Researcher: The target is from a Crocosphaera methyl-accepting chemotaxis protein: MTQKMAQESESYRRTEDIKKVLQVADIFEETSQQMKKLKIEDEKLQEYQMGFADIYQGNADTTRQFVAALNDKDIDTAKLMQQQVQQLGKKEQEFGAKMKDYCQDN

The starting nanobody, numbered sequentially along its chain, is: QVQLQESGGGLVQAGGSLRLSCAASGSVSRGSPMGWYRQAPGKQRELVAVIILDITAYADSVKGRFTISRDNAKNTVYLQMDSLRPEDTAVYYCNAIVAGVTLRLYWGQGTQVTVSS

Predicted structure:
């Protein structure tokens, strides 16, 4: 394989690997949209529905921003994206606990 | 469930080299961002190197001296540290972001690096 052909093959593999990572983001975003489409009449469950939808969208956004940050060699943005994962995780725990308590009481 | 275990720390003279290892268990893949943080006494944790797939980024303080790499067959991430300085003295932590139902952030226990002058 010539040097040019090796570089082009490596670029193709990188593009396909990045697409697979971004497919994870697409799955999070689709999950968020599907949650928003659920018809929920209970006001509290609707609040939790929207909270989880925001968390899934946040996971999608964070994944995309992390990939972009590393392509730009922007470690500061990569650090902020790791902090955002932690913050979204805390929100997930909070909404999970609220929903569990609400469902047990009702 | 993901567990991260750092190793390879120790005492080294300024100008020397060390290689840190972070062995991952569980569902860590090439698409899982992994990185190395360090924390010196009385300081906040600092992100020094990060990798996703084969894409890397480094803090300015370590560029040209530190190299992050990944061995996917061993599910292990390395930090090669060359031209070490006393200010590199810190506890070094490995971390990973793993996609399951949601994104989850995992940390190792840390490994001490001490660079003597």
């Amino acid at each position: 394989m010539t040097q040019k052909m090796a570089q082009e093959s490596e670029s193709y593999r990188r593009t396909e690997d990045i697409k697979k990572v971004l497919q994870v983001a697409d799955i999070f975003e689709e999950t968020s949209q599907q949650m928003k489409k659920l018809k929920i009449e209970d006001e509290k469950l609707q609040e939790y529905q929207m909270g989880f939808a925001d968390i899934y969208q946040g996971n999608a956004d964070t994944t995309r921003q992390f990939v972009a940050a590393l392509n730009d060699k922007d470690i500061d943005t990569a650090k902020l994206m790791q902090q955002q994962v932690q913050q979204l995780g805390k929100k997930e725990q909070e909404f999970g606990a609220k929903m569990k308590d609400y469902c047990q009481d009702n | 469930q993901v567990q991260l275990q750092e190793s390879g720390g120790g005492l080294v003279q300024a100008g020397g080299s060390l290689r840190l290892s972070c062995a991952a268990s569980g569902s860590v893949s090439r698409g899982s961002p992994m990185g190395w943080y360090r924390q010196a006494p009385g300081k906040q944790r600092e992100l020094v190197a990060v990798i996703i797939l084969d894409i890397t980024a480094y803090a300015d303080s370590v560029k040209g001296r530190f190299t992050i790499s990944r061995d996917n067959a061993k599910n292990t991430v390395y930090l090669q540290m060359d031209s070490l300085r006393p200010e590199d003295t810190a506890v070094y932590y490995c971390n990973a972001i793993v996609a399951g139902v949601t994104l989850r952030l995992y940390w190792g226990q840390g490994t001490q690096v001490t660079v003597s002058s």

Where does it sit?

Modeller: On a helical target surface, where hydrophobic V21, F28, F66, L70 and V85 lie among polar D17, Q82 and E92. All structures and binding effects here are predicted, not measured. Substitutions are always in the binder, and the residues they touch are the target's. Each round begins from the template, the best design so far.

Researcher: CDR2's I52 touches V21 and L70; CDR3's L103 touches F28, N59, T62 and V85. Do I52N and L103H leave the target bound more firmly?

Modeller: No, far less firmly in prediction, with no reliable pose. Both put polar groups against largely hydrophobic surfaces, a plausible cause.

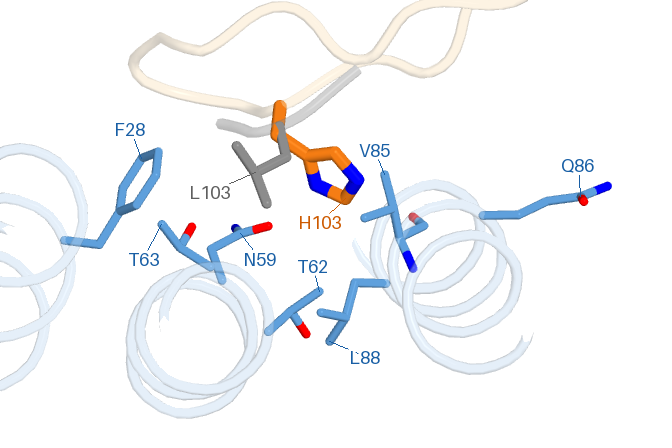
L103H overlaid on the earlier pose near target F28 and V85, with the old side chain gray, the new orange and target residues blue. Each close-up shows one of several predicted models, with close polar atoms joined by dashes; the text counts only contacts that most of the models share.

Researcher: Binder A59 grazes I75, and L103 lies against F28 and V85. What are A59L and L103E likely to do?

Modeller: Likely diminish binding greatly. No dependable pose emerges, perhaps because burying glutamate's charge is costly.

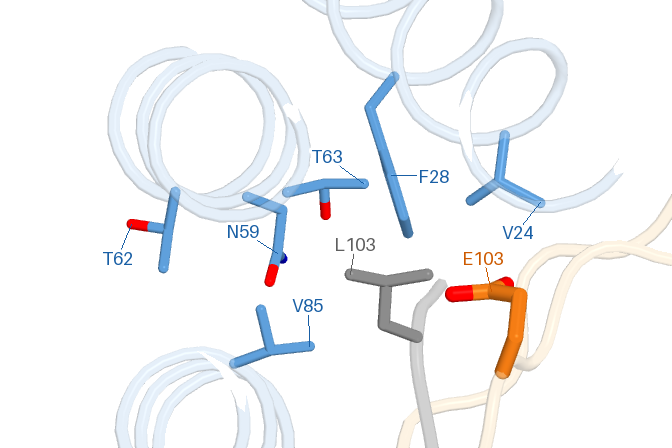
L103E near target F28, N59 and V85.

Researcher: CDR1's G31 grazes V21; CDR2's I55 touches R14, I18, L70 and N71. Do G31L and I55L reduce affinity?

Modeller: No, predicted affinity increases, and this becomes the template. L31 rests against K20 and V21, while L55 keeps only L70. The added hydrophobic contact at 31 may explain the gain.

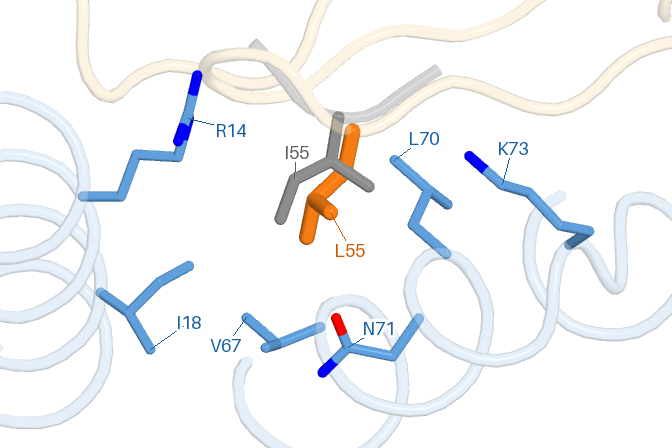
I55L near target I18, L70 and N71.

Researcher: In CDR3, N95 hydrogen-bonds to Q82, T102 touches Y56 and hydrogen-bonds to E92, and L103 touches F28, N59 and V85. How do N95H, T102I and L103V change binding?

Modeller: They erode modelled binding. H95 still bonds to Q82, and V103 keeps its partners, adding a backbone bond to N59. However, I102 loses the E92 bond, and valine may fill its space less well.

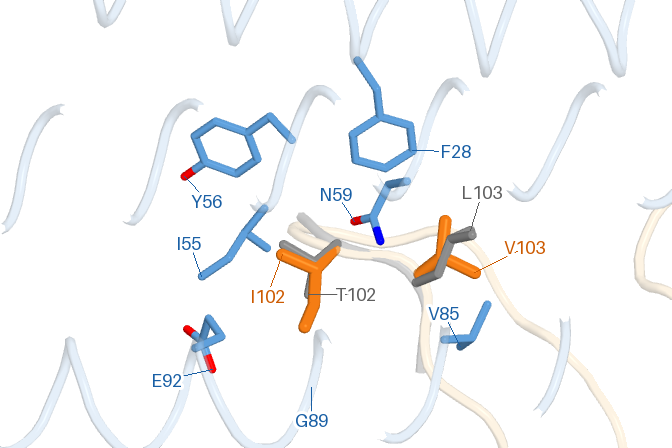
L103V and T102I near target F28, Y56 and E92.

Researcher: Binder Y58 grazes I75, V101 touches Y56, and L103 meets F28 and V85. What is the expected effect of Y58R, V101A and L103S?

Modeller: Expected to diminish binding sharply, leaving no credible pose. Shrinking both CDR3 side chains probably sacrifices hydrophobic packing.

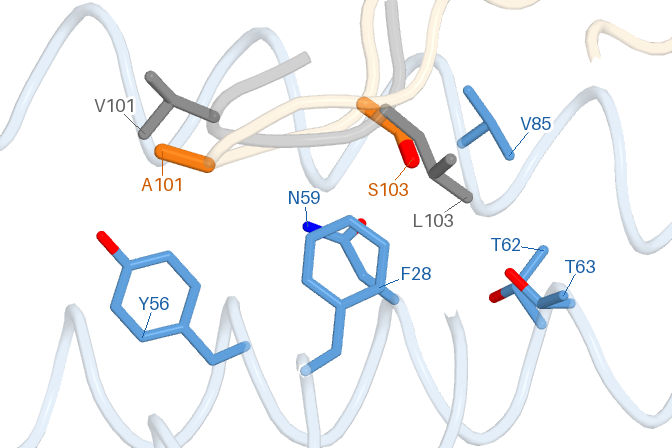
L103S and V101A near target F28 and Y56.

Researcher: Y58 and G100 skim I75 and F28 respectively, and N95 bonds to Q82. Claim: Y58N, N95T and G100A make a better binder. Agree?

Modeller: Disagree; it is predicted to bind worse. N58 and A100 remain marginal, while T95 loses the hydrogen bond, perhaps lacking the reach.

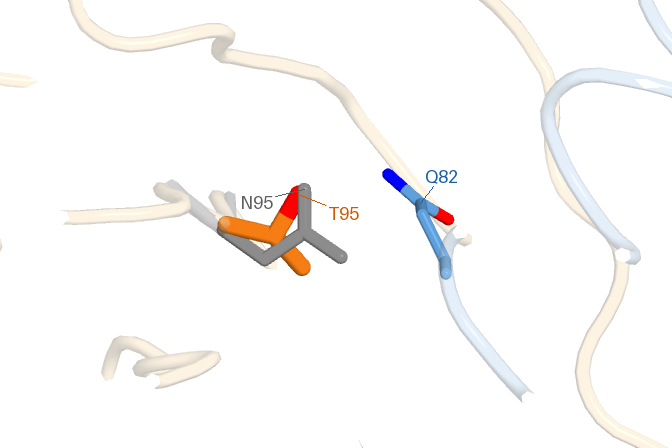
N95T beside target Q82.

Researcher: CDR1's P33 touches F66; I52 touches V21, F66 and L70; CDR3's I97 touches Q82 and V85. Do P33A, I52L and I97L hold the target more firmly?

Modeller: Yes, more firmly in the model, making this the template. A33 and L52 keep those partners, L97 touches F66 and V85, and framework Y37 and R45 gain contacts with K79. Leucine branches farther from the backbone than isoleucine, which may improve the fit around F66.

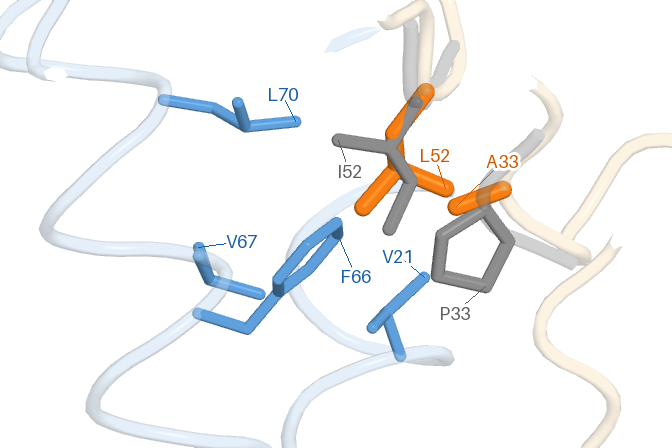
I52L and P33A near target V21, F66 and L70.

Researcher: A99 grazes V24 and F28; L103 touches F28, N59, T62 and V85. What are A99E and L103G likely to do?

Modeller: Likely diminish binding severely. E99 only brushes V21, G103 only brushes V85, and binder R30 loses its D17 salt bridge. Glycine presumably leaves leucine's space empty.

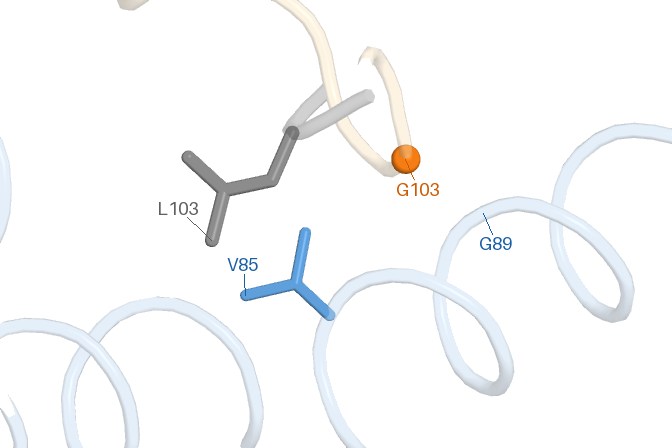
L103G near target V85 and G89, with the old binder overlaid on the new pose.

Researcher: R30 and R104 form salt bridges with D17 and E92 respectively, and N95 bonds to Q82. Do R30F, N95D and R104K reduce affinity?

Modeller: No, computed affinity seems steady, and the template stays. D95 and K104 preserve their interactions. F30 loses the bridge, possibly offset by ending the repulsion from target K20.

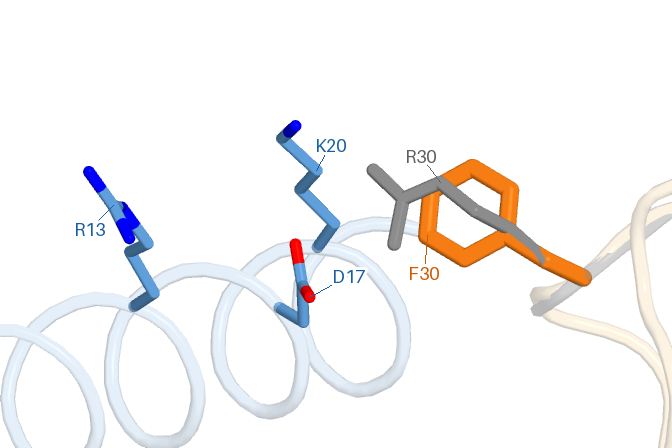
R30F near target D17 and K20.

Researcher: L52 touches V21, F66 and L70, and L55 touches L70. How do L52I and L55Y change binding?

Modeller: They erode predicted binding badly, with no trustworthy pose. Tyrosine may be too bulky, or isoleucine may no longer suit this template.

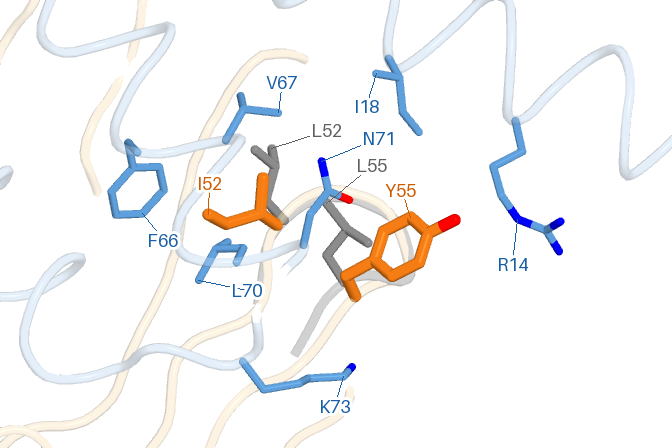
L52I and L55Y overlaid on the earlier pose near target F66 and L70.

Researcher: L31 touches D17, K20 and V21; L97 touches F66 and V85; A99 grazes V24 and F28. What should I expect from L31N, L97D and A99P?

Modeller: They are expected to diminish binding. N31 has no stable contact, D97 bonds to Q82, and P99 meets F66. These gains probably cannot repay the lost leucine packing and the broken bond from binder T102 to E92.

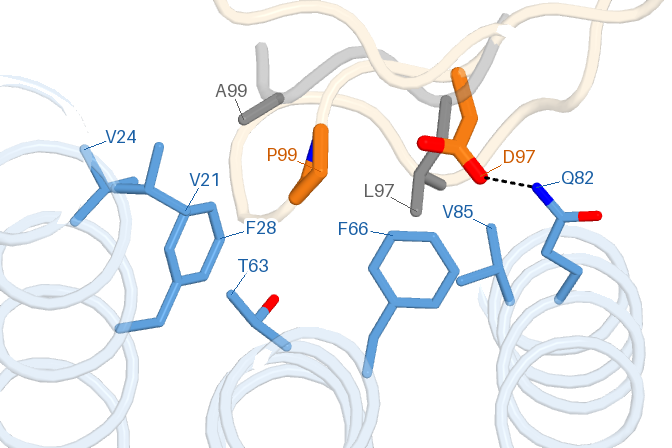
L97D and A99P near target F66, Q82 and V85.

Researcher: L55 touches L70, N95 bonds to Q82, and L103 sits against F28, T62 and V85, its backbone bonded to N59. Claim: L55Q, N95R and L103I improve binding. Agree?

Modeller: Disagree; modelled binding is far worse. Q55 bonds to N71's backbone and R95 to Q82, but I103 loses T62 and the N59 bond, and some framework contacts with A78 and K79 disappear. Arginine's bulk or isoleucine's branching may unsettle the fit.

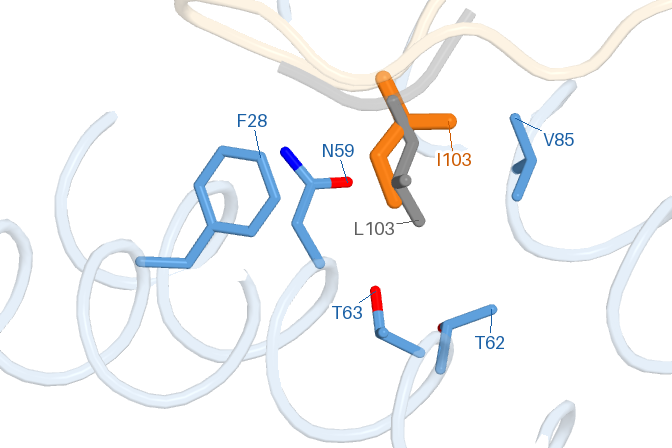
L103I near target F28, N59 and T62.

Researcher: L55 meets L70, and binder A59 skims I75. Is the target bound more firmly with L55N and A59W?

Modeller: No, about as firmly in prediction, so the template stands. N55 keeps L70 and hydrogen-bonds to N71, while W59 stays peripheral. Position 55 apparently tolerates a compact polar residue.

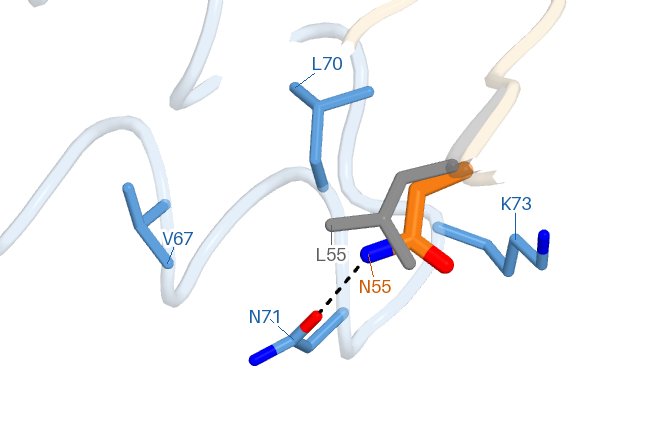
L55N near target L70 and N71.

Researcher: L52, L55 and L97 together cover V21, F66, L70 and V85. What are L52I, L55I and L97I likely to do?

Modeller: Likely diminish binding greatly, with no reliable pose to explain why. The starting design accommodates these isoleucines alongside P33, so their fit may depend on binder position 33.

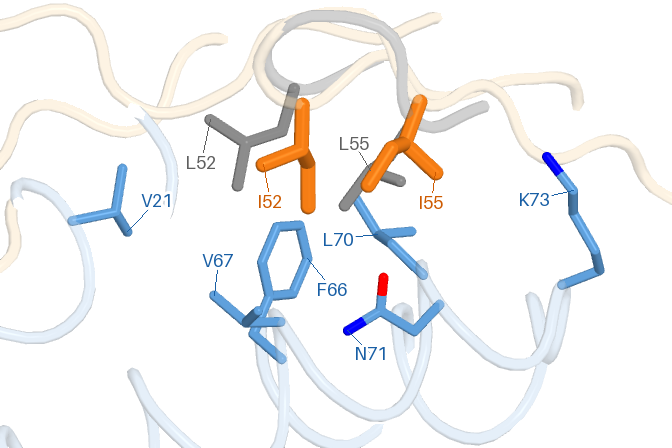
L52I and L55I overlaid on the earlier pose near target V21, F66 and L70.

Researcher: Binder T56 has a backbone bond to K73, L97 touches F66 and V85, and L105 touches Q82, V85 and Q86. Do T56L, L97F and L105I reduce affinity?

Modeller: Yes, predicted affinity decreases. F97 keeps both partners, but L56 loses the K73 bond and I105 loses Q86; either loss could contribute.

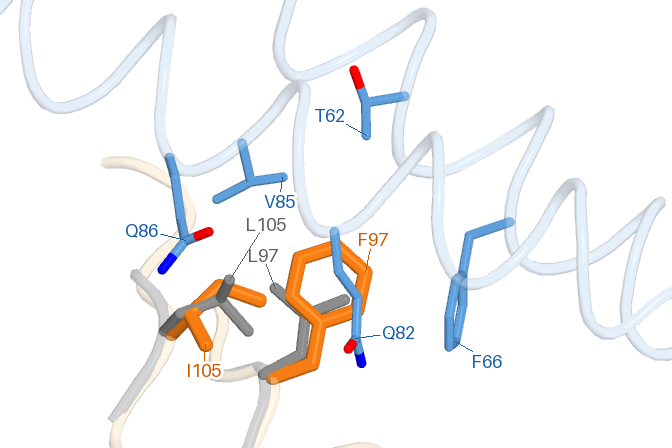
L97F and L105I near target F66, V85 and Q86.

Researcher: V101 now only grazes F28 and Y56, while L103's partners include T62 and L105's include Q82 and Q86. How do V101I, L103V and L105G change binding?

Modeller: They erode computed binding. I101 remains marginal, V103 loses T62, G105 merely brushes V85, and binder N95 loses its Q82 bond. Reduced CDR3 packing is the likely cause.

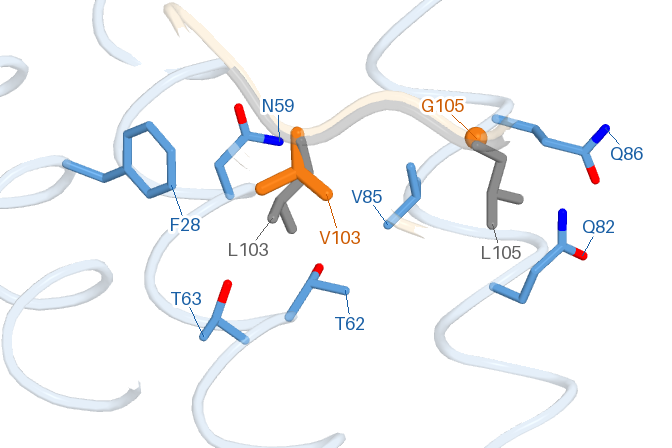
L103V and L105G near target T62, Q82 and V85.

Researcher: L31 touches D17, K20 and V21, L97 touches F66 and V85, and V101 skims F28 and Y56. What is the expected effect of L31G, L97I and V101S?

Modeller: Expected to diminish binding sharply. The pose changes: I97 meets V21, G31 grazes V85, and S101 grazes L70 and I75. The leucines may help set the binder's orientation.

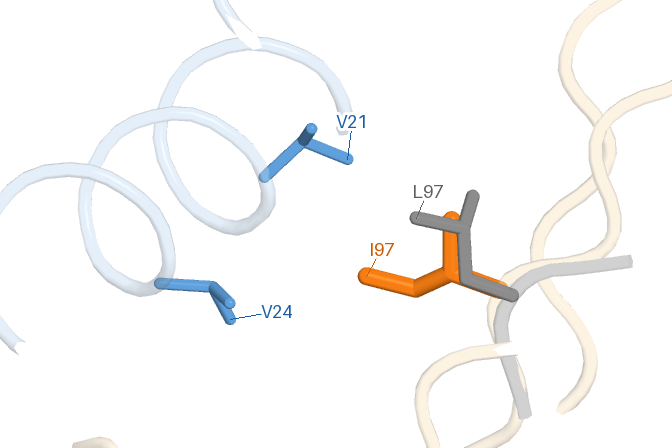
L97I near target V21 and V24, with the old binder overlaid on the new pose.

Researcher: Which design is best overall?

Modeller: The round seven template, carrying G31L, P33A, I52L, I55L and I97L. It has a confidently modelled interface and is predicted to bind far better than the start: QVQLQESGGGLVQAGGSLRLSCAASGSVSRLSAMGWYRQAPGKQRELVAVILLDLTAYADSVKGRFTISRDNAKNTVYLQMDSLRPEDTAVYYCNALVAGVTLRLYWGQGTQVTVSS

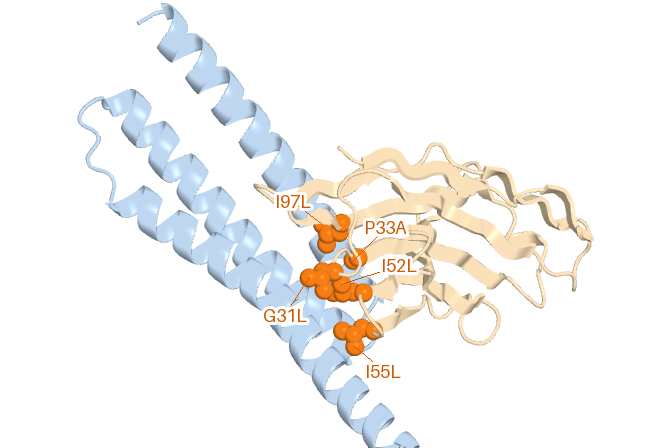
The final complex, with the target pale blue, the binder pale orange and side chains that differ from the start as orange spheres.

Researcher: What does this target want from a binder?

Modeller: The predictions favor leucines on its hydrophobic patches: binder L31 at V21, L52 and L97 with A33 around F66, L103 between F28 and V85, and L105 beside V85. Every variant replacing L103 fares worse, though substitutions always come in groups, so individual credit is inferred.

They also favor keeping hydrogen bonds from Y37 and N95 to Q82, T56's backbone to K73, and T102 to E92, plus a positive charge at 104. Binder positions 30 and 59 look more permissive, and 55 appears to accept leucine or asparagine. They argue against shrinking the central leucines, making them polar or charged, or assuming isoleucine can stand in for them.